The target was a 4Fe-4S binding protein from the Terrabacteria group, possibly a single domain of it.

Target sequence: MSASISDACITCGACVWECPNGAIVPGDPRPVVTAGRCTECYGFFGESQCVVVCPANAIDIALEPVEELAHRFSGLYPGRAPQDTWIWRRTAPAEPG

Starting antibody Fv, with heavy (HC) and light (LC) chains each numbered sequentially: VH: QVQLVQSGAEVKKPGSSVKVSCKASGGSISIDVISWVRQAPGQGLEWMGWIIPGNGRTNYAQKFQGRVIITADESSNTAYMELNSLKSEDTAVYYCAKIDFSPYPGDDYVGNFALDIWGQGTMVTVSS VL: DIVLTQTPLSLPVSLGDQASISCRSSQSLVYGNYPALLHWYLQKPGQSPKLLIYKVSNRASGVPDRFSGSGSGTDFTLKISRVEAEDLGVYFCSQTGRGFRYTFGAGTKLELK

Backbone model:
């Protein structure tokens, strides 16, 4: 799962509104991520927009390989070219000390 | 209720910078989103940008990108807007305002994200 | 950026008149089944703007029921059923959409004839 929402969430709905994939929907007690729709904003933005707009820092991104995200994007939007992805980047996974 | 109190009026020369403060009372800015809006004399409202103090992220209107820096200091419960390379057309009243991130009601799916609490405004005059 | 066009820019009235202000957006404000993030503010002379109506039709706390908002898509309206002296000032519509970028209409000045 690319994104998860913790109990720090204040249920404001900013992430629901912002998600380009419609991956985040209102829920109880907090919004729910539809795992098959989250691309970490690959194909749309340089970084995950739900994290950017969350005032409570309640959203964690479990980084996935870019190949998996690109495959998911192609599945969600057959025939669509991803938006300017040359600026899209991932933070490196755990770094040696 | 949260109140926003801004720093006093300033007179600046072209090419200089101004930094306006916006102090919150009656609540913490760490869970707020603070926006800046300006209004030139006799003109309408123009959004400049916002900051989420809890994560330090900002969003700037394209017109001000590269000239505006919005910051927050949680320890003093204060947000700041700095505008660089001032021109005479930057003469305006500058407002800070809180964006309403209140929890959504039961069957209302998203918050309203309106500018619900405004500071008193800070007049910045840019003249030679 | 989404442009909001307000009409009229000036609205002379007599006290007790009904008033109607239009806000038209350059793009549809529809996203899924969620209400449009289209808001109205009133700025009285010498004061900061105050939130009047949020999400098209919801009155902010303390706003009298003579104010009503309506509309959808690109066309939105603010109505005042009977204008009172305290209602005079400049009315702004505002939107925030994807990206949480805000824009405002140019304003409508409600003033006595």
């Amino acid at each position: 799962m690319s994104a998860s929402i913790s109990d720090a969430c204040i249920t404001c709905g900013a992430c629901v509104w912002e998600c380009p994939n419609g991956a985040i929907v209102p829920g109880d007690p907090r919004p729910v991520v539809t795992a098959g729709r989250c691309t970490e904003c690959y194909g749309f933005f340089g970084e995950s927009q739900c994290v950017v707009v969350c005032p409570a820092n309640a959203i964690d991104i479990a980084l996935e390989p870019v190949e998996e995200l690109a495959h998911r994007f192609s599945g969600l939007y057959p025939g669509r070219a991803p938006q300017d992805t040359w600026i899209w980047r991932r933070t490196a996974p755990a770094e040696p000390g | 209720q949260v109140q926003l109190v801004q720093s006093g009026a300033e007179v600046k020369k072209p090419g200089s910078s101004v930094k306006v403060s916006c102090k919150a009372s009656g609540g913490s800015i760490s869970i707020d989103v603070i926006s800046w809006v300006r209004q030139a004399p006799g003109q309408g409202l123009e959004w400049m940008g916002w900051i989420i103090p809890g994560n330090g992220r900002t969003n700037y209107a394209q017109k001000f990108q590269g000239r505006v820096i919005i910051t927050a200091d949680e320890s003093s419960n204060t947000a700041y807007m700095e505008l660089n390379s001032l021109k005479s057309e930057d003469t305006a009243v500058y407002y800070c305002a809180k964006i309403d991130f209140s929890p959504y009601p039961g069957d209302d799916y998203v918050g309203n994200f309106a500018l619900d609490i405004w500071g008193q405004g800070t007049m910045v005059t840019v003249s030679s | 950026d989404i442009v909001l066009t307000q009409t009229p820019l000036s609205l002379p009235v007599s006290l007790g008149d009904q008033a109607s202000i239009s806000c038209r957006s350059s793009q549809s404000l529809v996203y899924g089944n969620y209400p449009a993030l289209l808001h109205w503010y009133l700025q009285k002379p010498g004061q900061s703007p105050k939130l009047l109506i949020y999400k098209v039709s919801n009155r902010a706390s303390g706003v009298p029921d003579r104010f009503s908002g309506s509309g959808s898509g690109t066309d939105f309206t603010l109505k005042i059923s009977r204008v009172e002296a305290e209602d005079l000032g400049v009315y702004f519509c505002s939107q925030t959409g994807r990206g949480f970028r805000y824009t405002f209409g140019a304003g409508t000045k409600l003033e006595l004839k």

All structures and binding effects were predicted from computer-generated interfaces, and none was measured.

The first mutant, HC F101P, replaced a CDR-H3 phenylalanine that lay against target C12, A14 and P55. With the starting design as the incumbent, the mutation sharply lowered predicted affinity. No reliable binding pose emerged. Proline probably could not cover the same nonpolar surface, and its ring may have distorted the loop backbone.

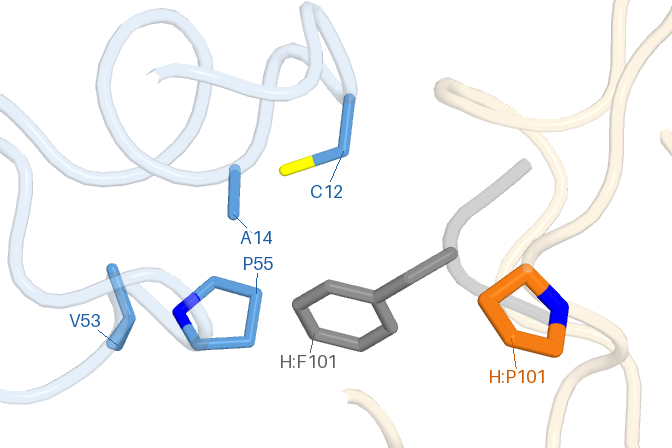
HC F101P overlaid on the earlier pose near target C12, A14, V53 and P55, with the old side chain gray, the new one orange and target residues blue. In every panel, a dashed line is a polar contact in that particular model; a bond that most other predictions lack is treated as absent in the text.

HC S102T added a methyl group to the next CDR-H3 residue, which only grazed target T11 and C12. In comparison to the incumbent, this mutant showed a large loss of predicted affinity and could not be placed with confidence. Such faint contacts did not explain the loss, although β-branching may have disturbed the loop.

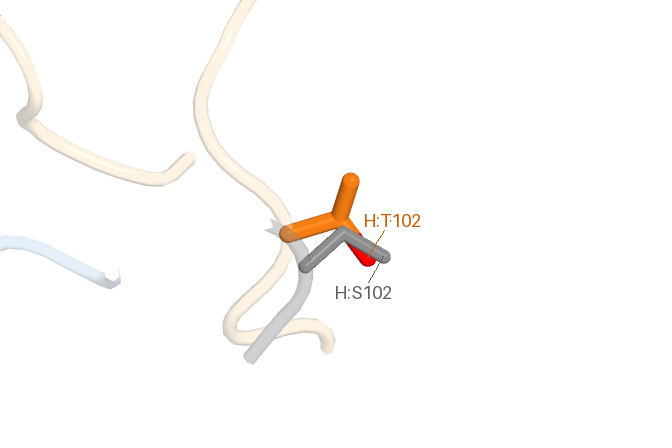
HC S102T, with no target residue near enough to be drawn.

LC R98M altered a CDR-L3 arginine that hydrogen-bonded to the backbone of target C19. Modelled recognition of the target was far poorer than in the incumbent, and the pose was uncertain. Methionine is long and flexible but lacks the guanidinium group, suggesting that a hydrogen-bond donor mattered here.

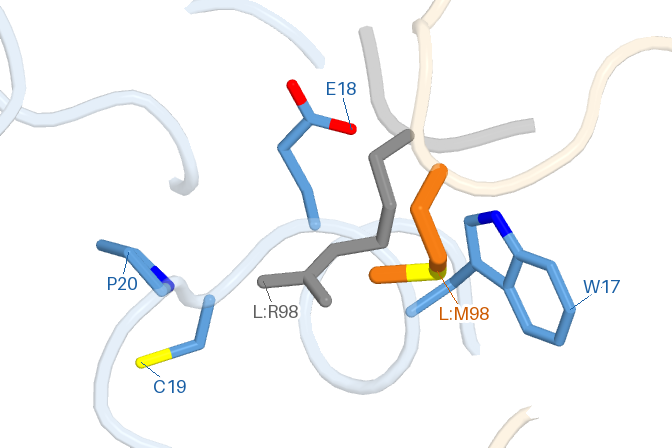
LC R98M overlaid on the earlier pose near target W17, E18, C19 and P20.

HC F113L exchanged a CDR-H3 ring resting on target A14 for a smaller aliphatic group. The resulting binder was likely looser than the incumbent. The leucine only brushed target C12 and A14. HC F101 shifted from target A14 toward I10, while HC Y104 lost its backbone hydrogen bond to target T11 and its contact with P26. The ring may therefore have both covered the small alanine and braced the rest of CDR-H3.

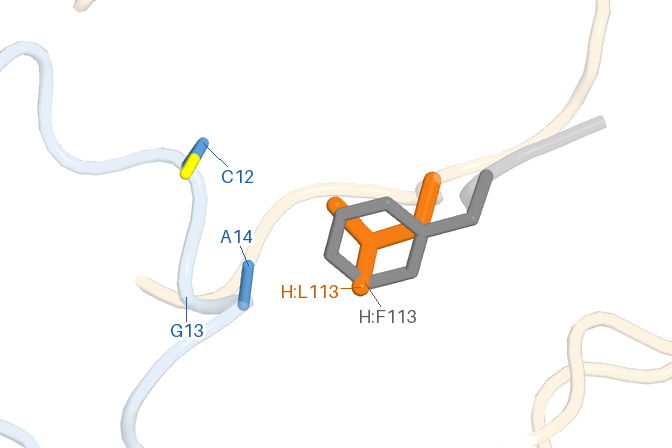
HC F113L beside target C12, G13 and A14.

LC G99L placed a side chain on a CDR-L3 glycine whose backbone hydrogen-bonded to target E18. Tighter binding was computed, and this mutant became the incumbent. The leucine kept that bond and reached Q49 and V52 on a helical stretch of the target. The added burial apparently outweighed losses elsewhere: the hydrogen bonds from HC G54 to target N57 and from HC N55 to target V52, and the contact of HC F101 with target A14.

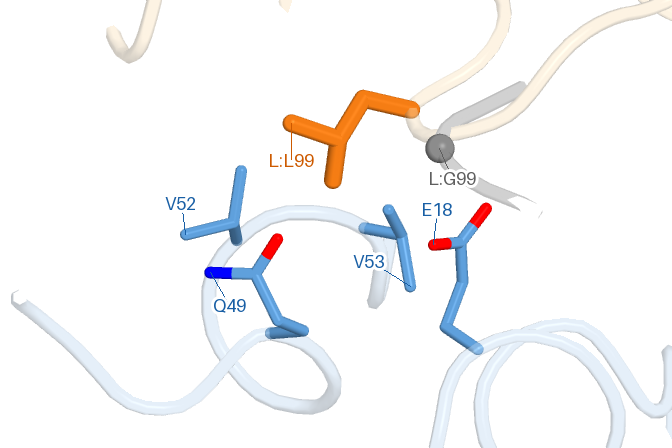
LC G99L among target E18, Q49, V52 and V53.

HC Y104M changed a CDR-H3 tyrosine that lay along target T11, C12 and G13 and formed a backbone-to-backbone hydrogen bond with T11. Versus the incumbent, it was predicted to be about as good a binder, and the tyrosine was retained. The methionine made only glancing contact with target T11, and LC F100 lost contact with target W17. The contacts did not explain why these losses were tolerated.

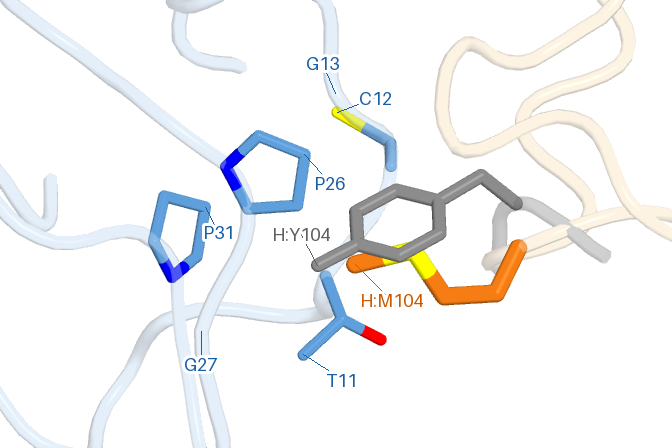
HC Y104M near target T11, C12, G13, P26, G27 and P31.

HC R57V shortened a CDR-H2 arginine that formed a salt bridge with target E47 and leaned on V52. With the incumbent as the baseline, predicted affinity fell steeply, and no dependable pose was found. Valine has neither the charge to pair with glutamate nor the reach of arginine, and either deficit could have contributed.

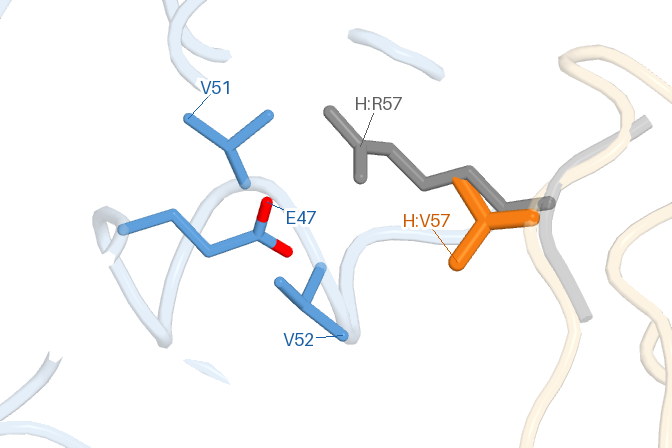
HC R57V overlaid on the earlier pose near target E47, V51 and V52.

LC L37W enlarged a CDR-L1 leucine in contact with target W17. In comparison to the incumbent, the mutant showed a severe loss of predicted affinity and had no well-defined pose. The target tryptophan was already surrounded by residues including LC Y31, LC Y34 and HC V110, so a second indole probably crowded the space it occupied.

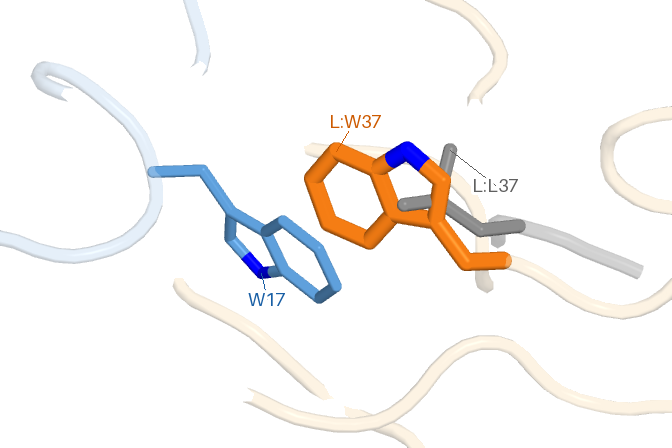
LC L37W next to target W17.

LC F100Y added a hydroxyl to a CDR-L3 ring that touched target A14, W17 and V53. Modelled recognition improved over the incumbent, and the mutation was carried forward with LC G99L. The tyrosine stayed against target A14 and V53 and formed a hydrogen bond to the V53 backbone, though it no longer engaged W17. HC F101 also gained contact with target I10. The hydroxyl likely helped by satisfying a backbone polar group beside an otherwise nonpolar patch.

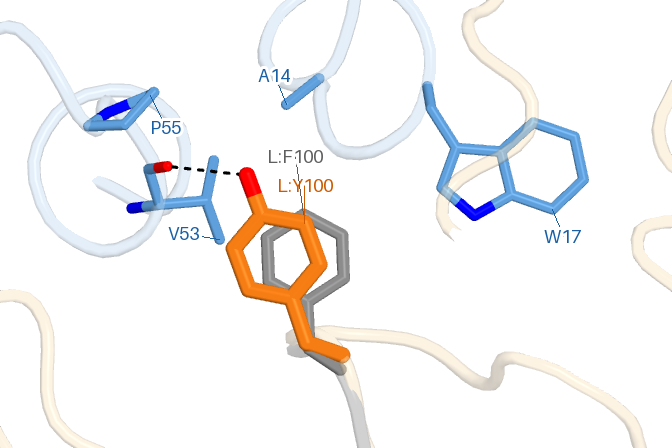
LC F100Y among target A14, W17, V53 and P55.

LC T96I made a CDR-L3 residue larger and nonpolar at a position with no persistent target contact. The binder was predicted to be looser than the incumbent. The isoleucine scarcely reached target W17, and LC L99 lost its contact with target Q49. A small rearrangement of CDR-L3 may have cost more than the marginal new contact supplied.

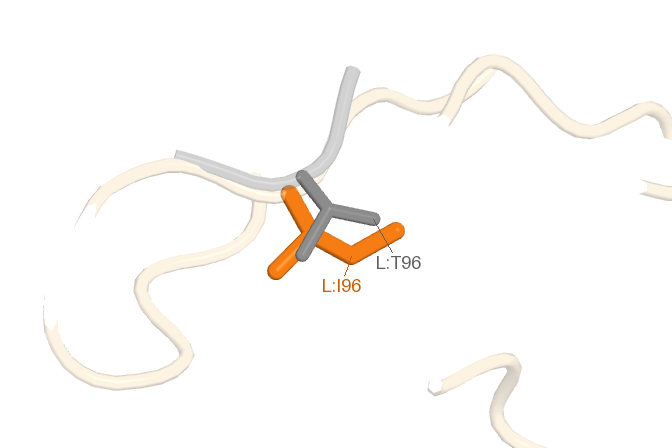
LC T96I, with no target residue within drawing range.

HC R57Y put an aromatic ring in place of the arginine that still paired with target E47 and touched V52. Much weaker binding was computed, again without a trustworthy pose. Since neither a small nonpolar residue nor a large hydroxyl-bearing one could substitute, the position seemed to depend on positive charge or on a long, flexible side chain.

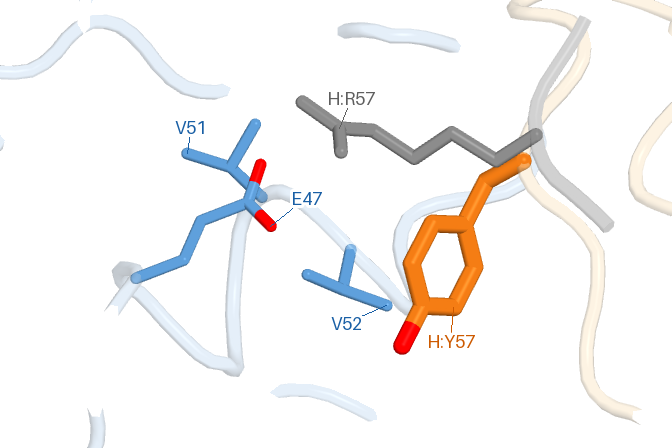
HC R57Y overlaid on the earlier pose near target E47, V51 and V52.

HC F101L trimmed the CDR-H3 phenylalanine, which by then contacted target I10, C12 and P55. Versus the incumbent, this mutant was predicted to be the stronger binder and took its place, retaining both LC mutations. The leucine kept target C12 and P55 but gave up I10, and HC Y109 lost contact with target P26. No new contact accounted for the gain. Leucine may have fitted between the target loops more comfortably than the ring, without the backbone restriction of proline.

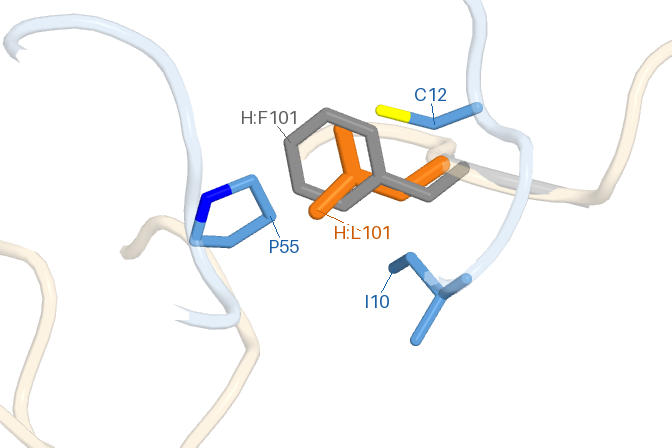
HC F101L beside target I10, C12 and P55.

HC G106S added a small polar side chain to a CDR-H3 glycine that made no lasting contact with the target. With the incumbent as the baseline, predicted affinity was essentially unchanged, and the mutation was not adopted. The serine also stayed clear of the target. HC Y109 regained target P26, whereas HC Y104 lost target C12 and HC V110 lost target V16, shifts that may have roughly cancelled.

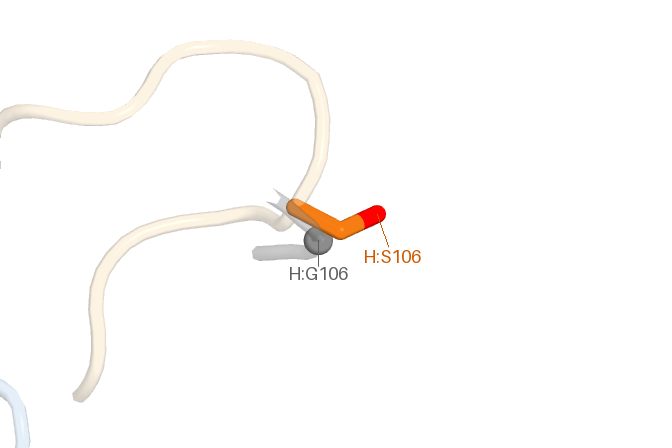
HC G106S, with no target residue close enough to appear.

LC R98K kept the positive charge of the CDR-L3 arginine, which in the incumbent hydrogen-bonded to the backbone of target W17. The mutant showed a large loss of predicted affinity. The lysine lay against target E18 without making that bond. HC Y109 regained target P26, but HC N55 lost its hydrogen bond to target N57, HC V110 lost target V16, and LC L99 lost target Q49. Charge alone thus appeared insufficient, pointing to the reach and hydrogen-bonding geometry of the guanidinium group.

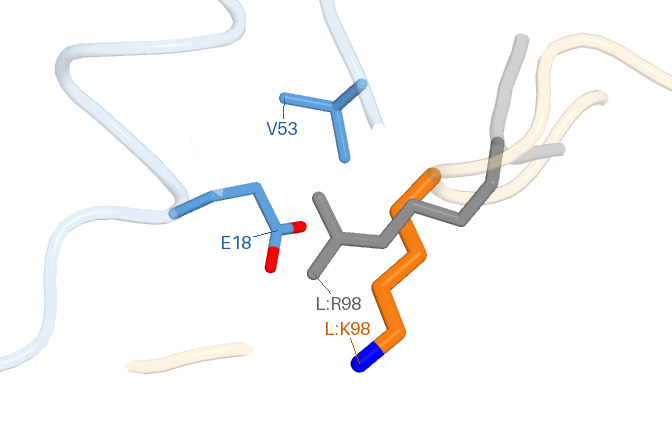
LC R98K near target E18 and V53, with the earlier binder overlaid on the new pose.

LC Y102T removed a CDR-L3 ring that had no consistent contact with the target. Modelled recognition was about equal to that of the incumbent, which was kept. The threonine likewise stayed out of the interface, and the only contact change was HC Y109 returning to target P26. The ring seemed to contribute little to binding.

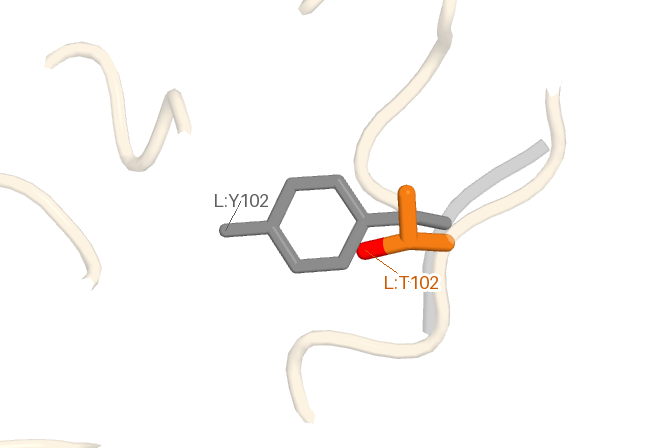
LC Y102T, with no target residue near enough to be shown.

LC R98G deleted the arginine side chain that bonded to the backbone of target W17. The binder was predicted to be far looser than the incumbent, and its pose was unresolved. Glycine may also have made the loop more mobile, but the feature it shared with methionine and lysine was the absence of a guanidinium group, which was the likeliest common cause.

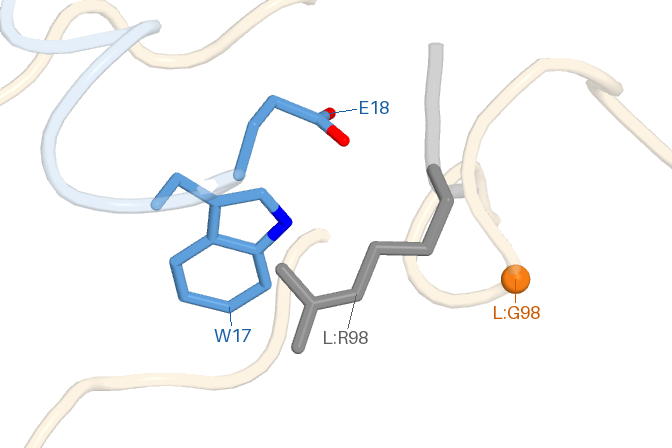
LC R98G overlaid on the earlier pose near target W17 and E18.

The best design overall combined LC G99L, LC F100Y and HC F101L. It had a confidently modelled interface and was predicted to bind far better than the starting Fv.

Final sequence: VH: QVQLVQSGAEVKKPGSSVKVSCKASGGSISIDVISWVRQAPGQGLEWMGWIIPGNGRTNYAQKFQGRVIITADESSNTAYMELNSLKSEDTAVYYCAKIDLSPYPGDDYVGNFALDIWGQGTMVTVSS VL: DIVLTQTPLSLPVSLGDQASISCRSSQSLVYGNYPALLHWYLQKPGQSPKLLIYKVSNRASGVPDRFSGSGSGTDFTLKISRVEAEDLGVYFCSQTGRLYRYTFGAGTKLELK

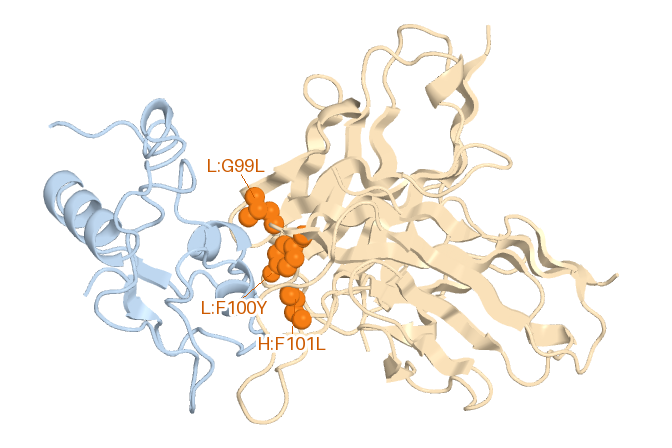
The complete final complex, with the target pale blue, the binder pale orange and the side chains that differ from the start as orange spheres.

Taken together, the predictions favored close nonpolar coverage of this target, supported by hydrogen bonds to its backbone. Target W17 was enclosed by LC Y31, Y34 and L37 and HC V110, with leucine preferred over tryptophan at LC 37. The helical patch at target Q49, V52 and V53 suited leucine at LC 99 and tyrosine at LC 100, the latter supplying a hydrogen bond to the V53 backbone. Target C12 and P55 were best served by leucine at HC 101, while C12 and A14 favored phenylalanine over leucine at HC 113.

The predictions also favored keeping arginine at LC 98, where it bonded to the target backbone, and at HC 57, beside target V52. The salt bridge from HC R57 to target E47 was not evident in the final model, so its importance remained uncertain. Changes to avoid included replacing either arginine, introducing proline at HC 101, and making the seemingly modest mutations HC S102T and LC T96I at the edge of the interface. HC 104, HC 106 and LC 102 each tolerated the one substitution tried, with no predicted benefit.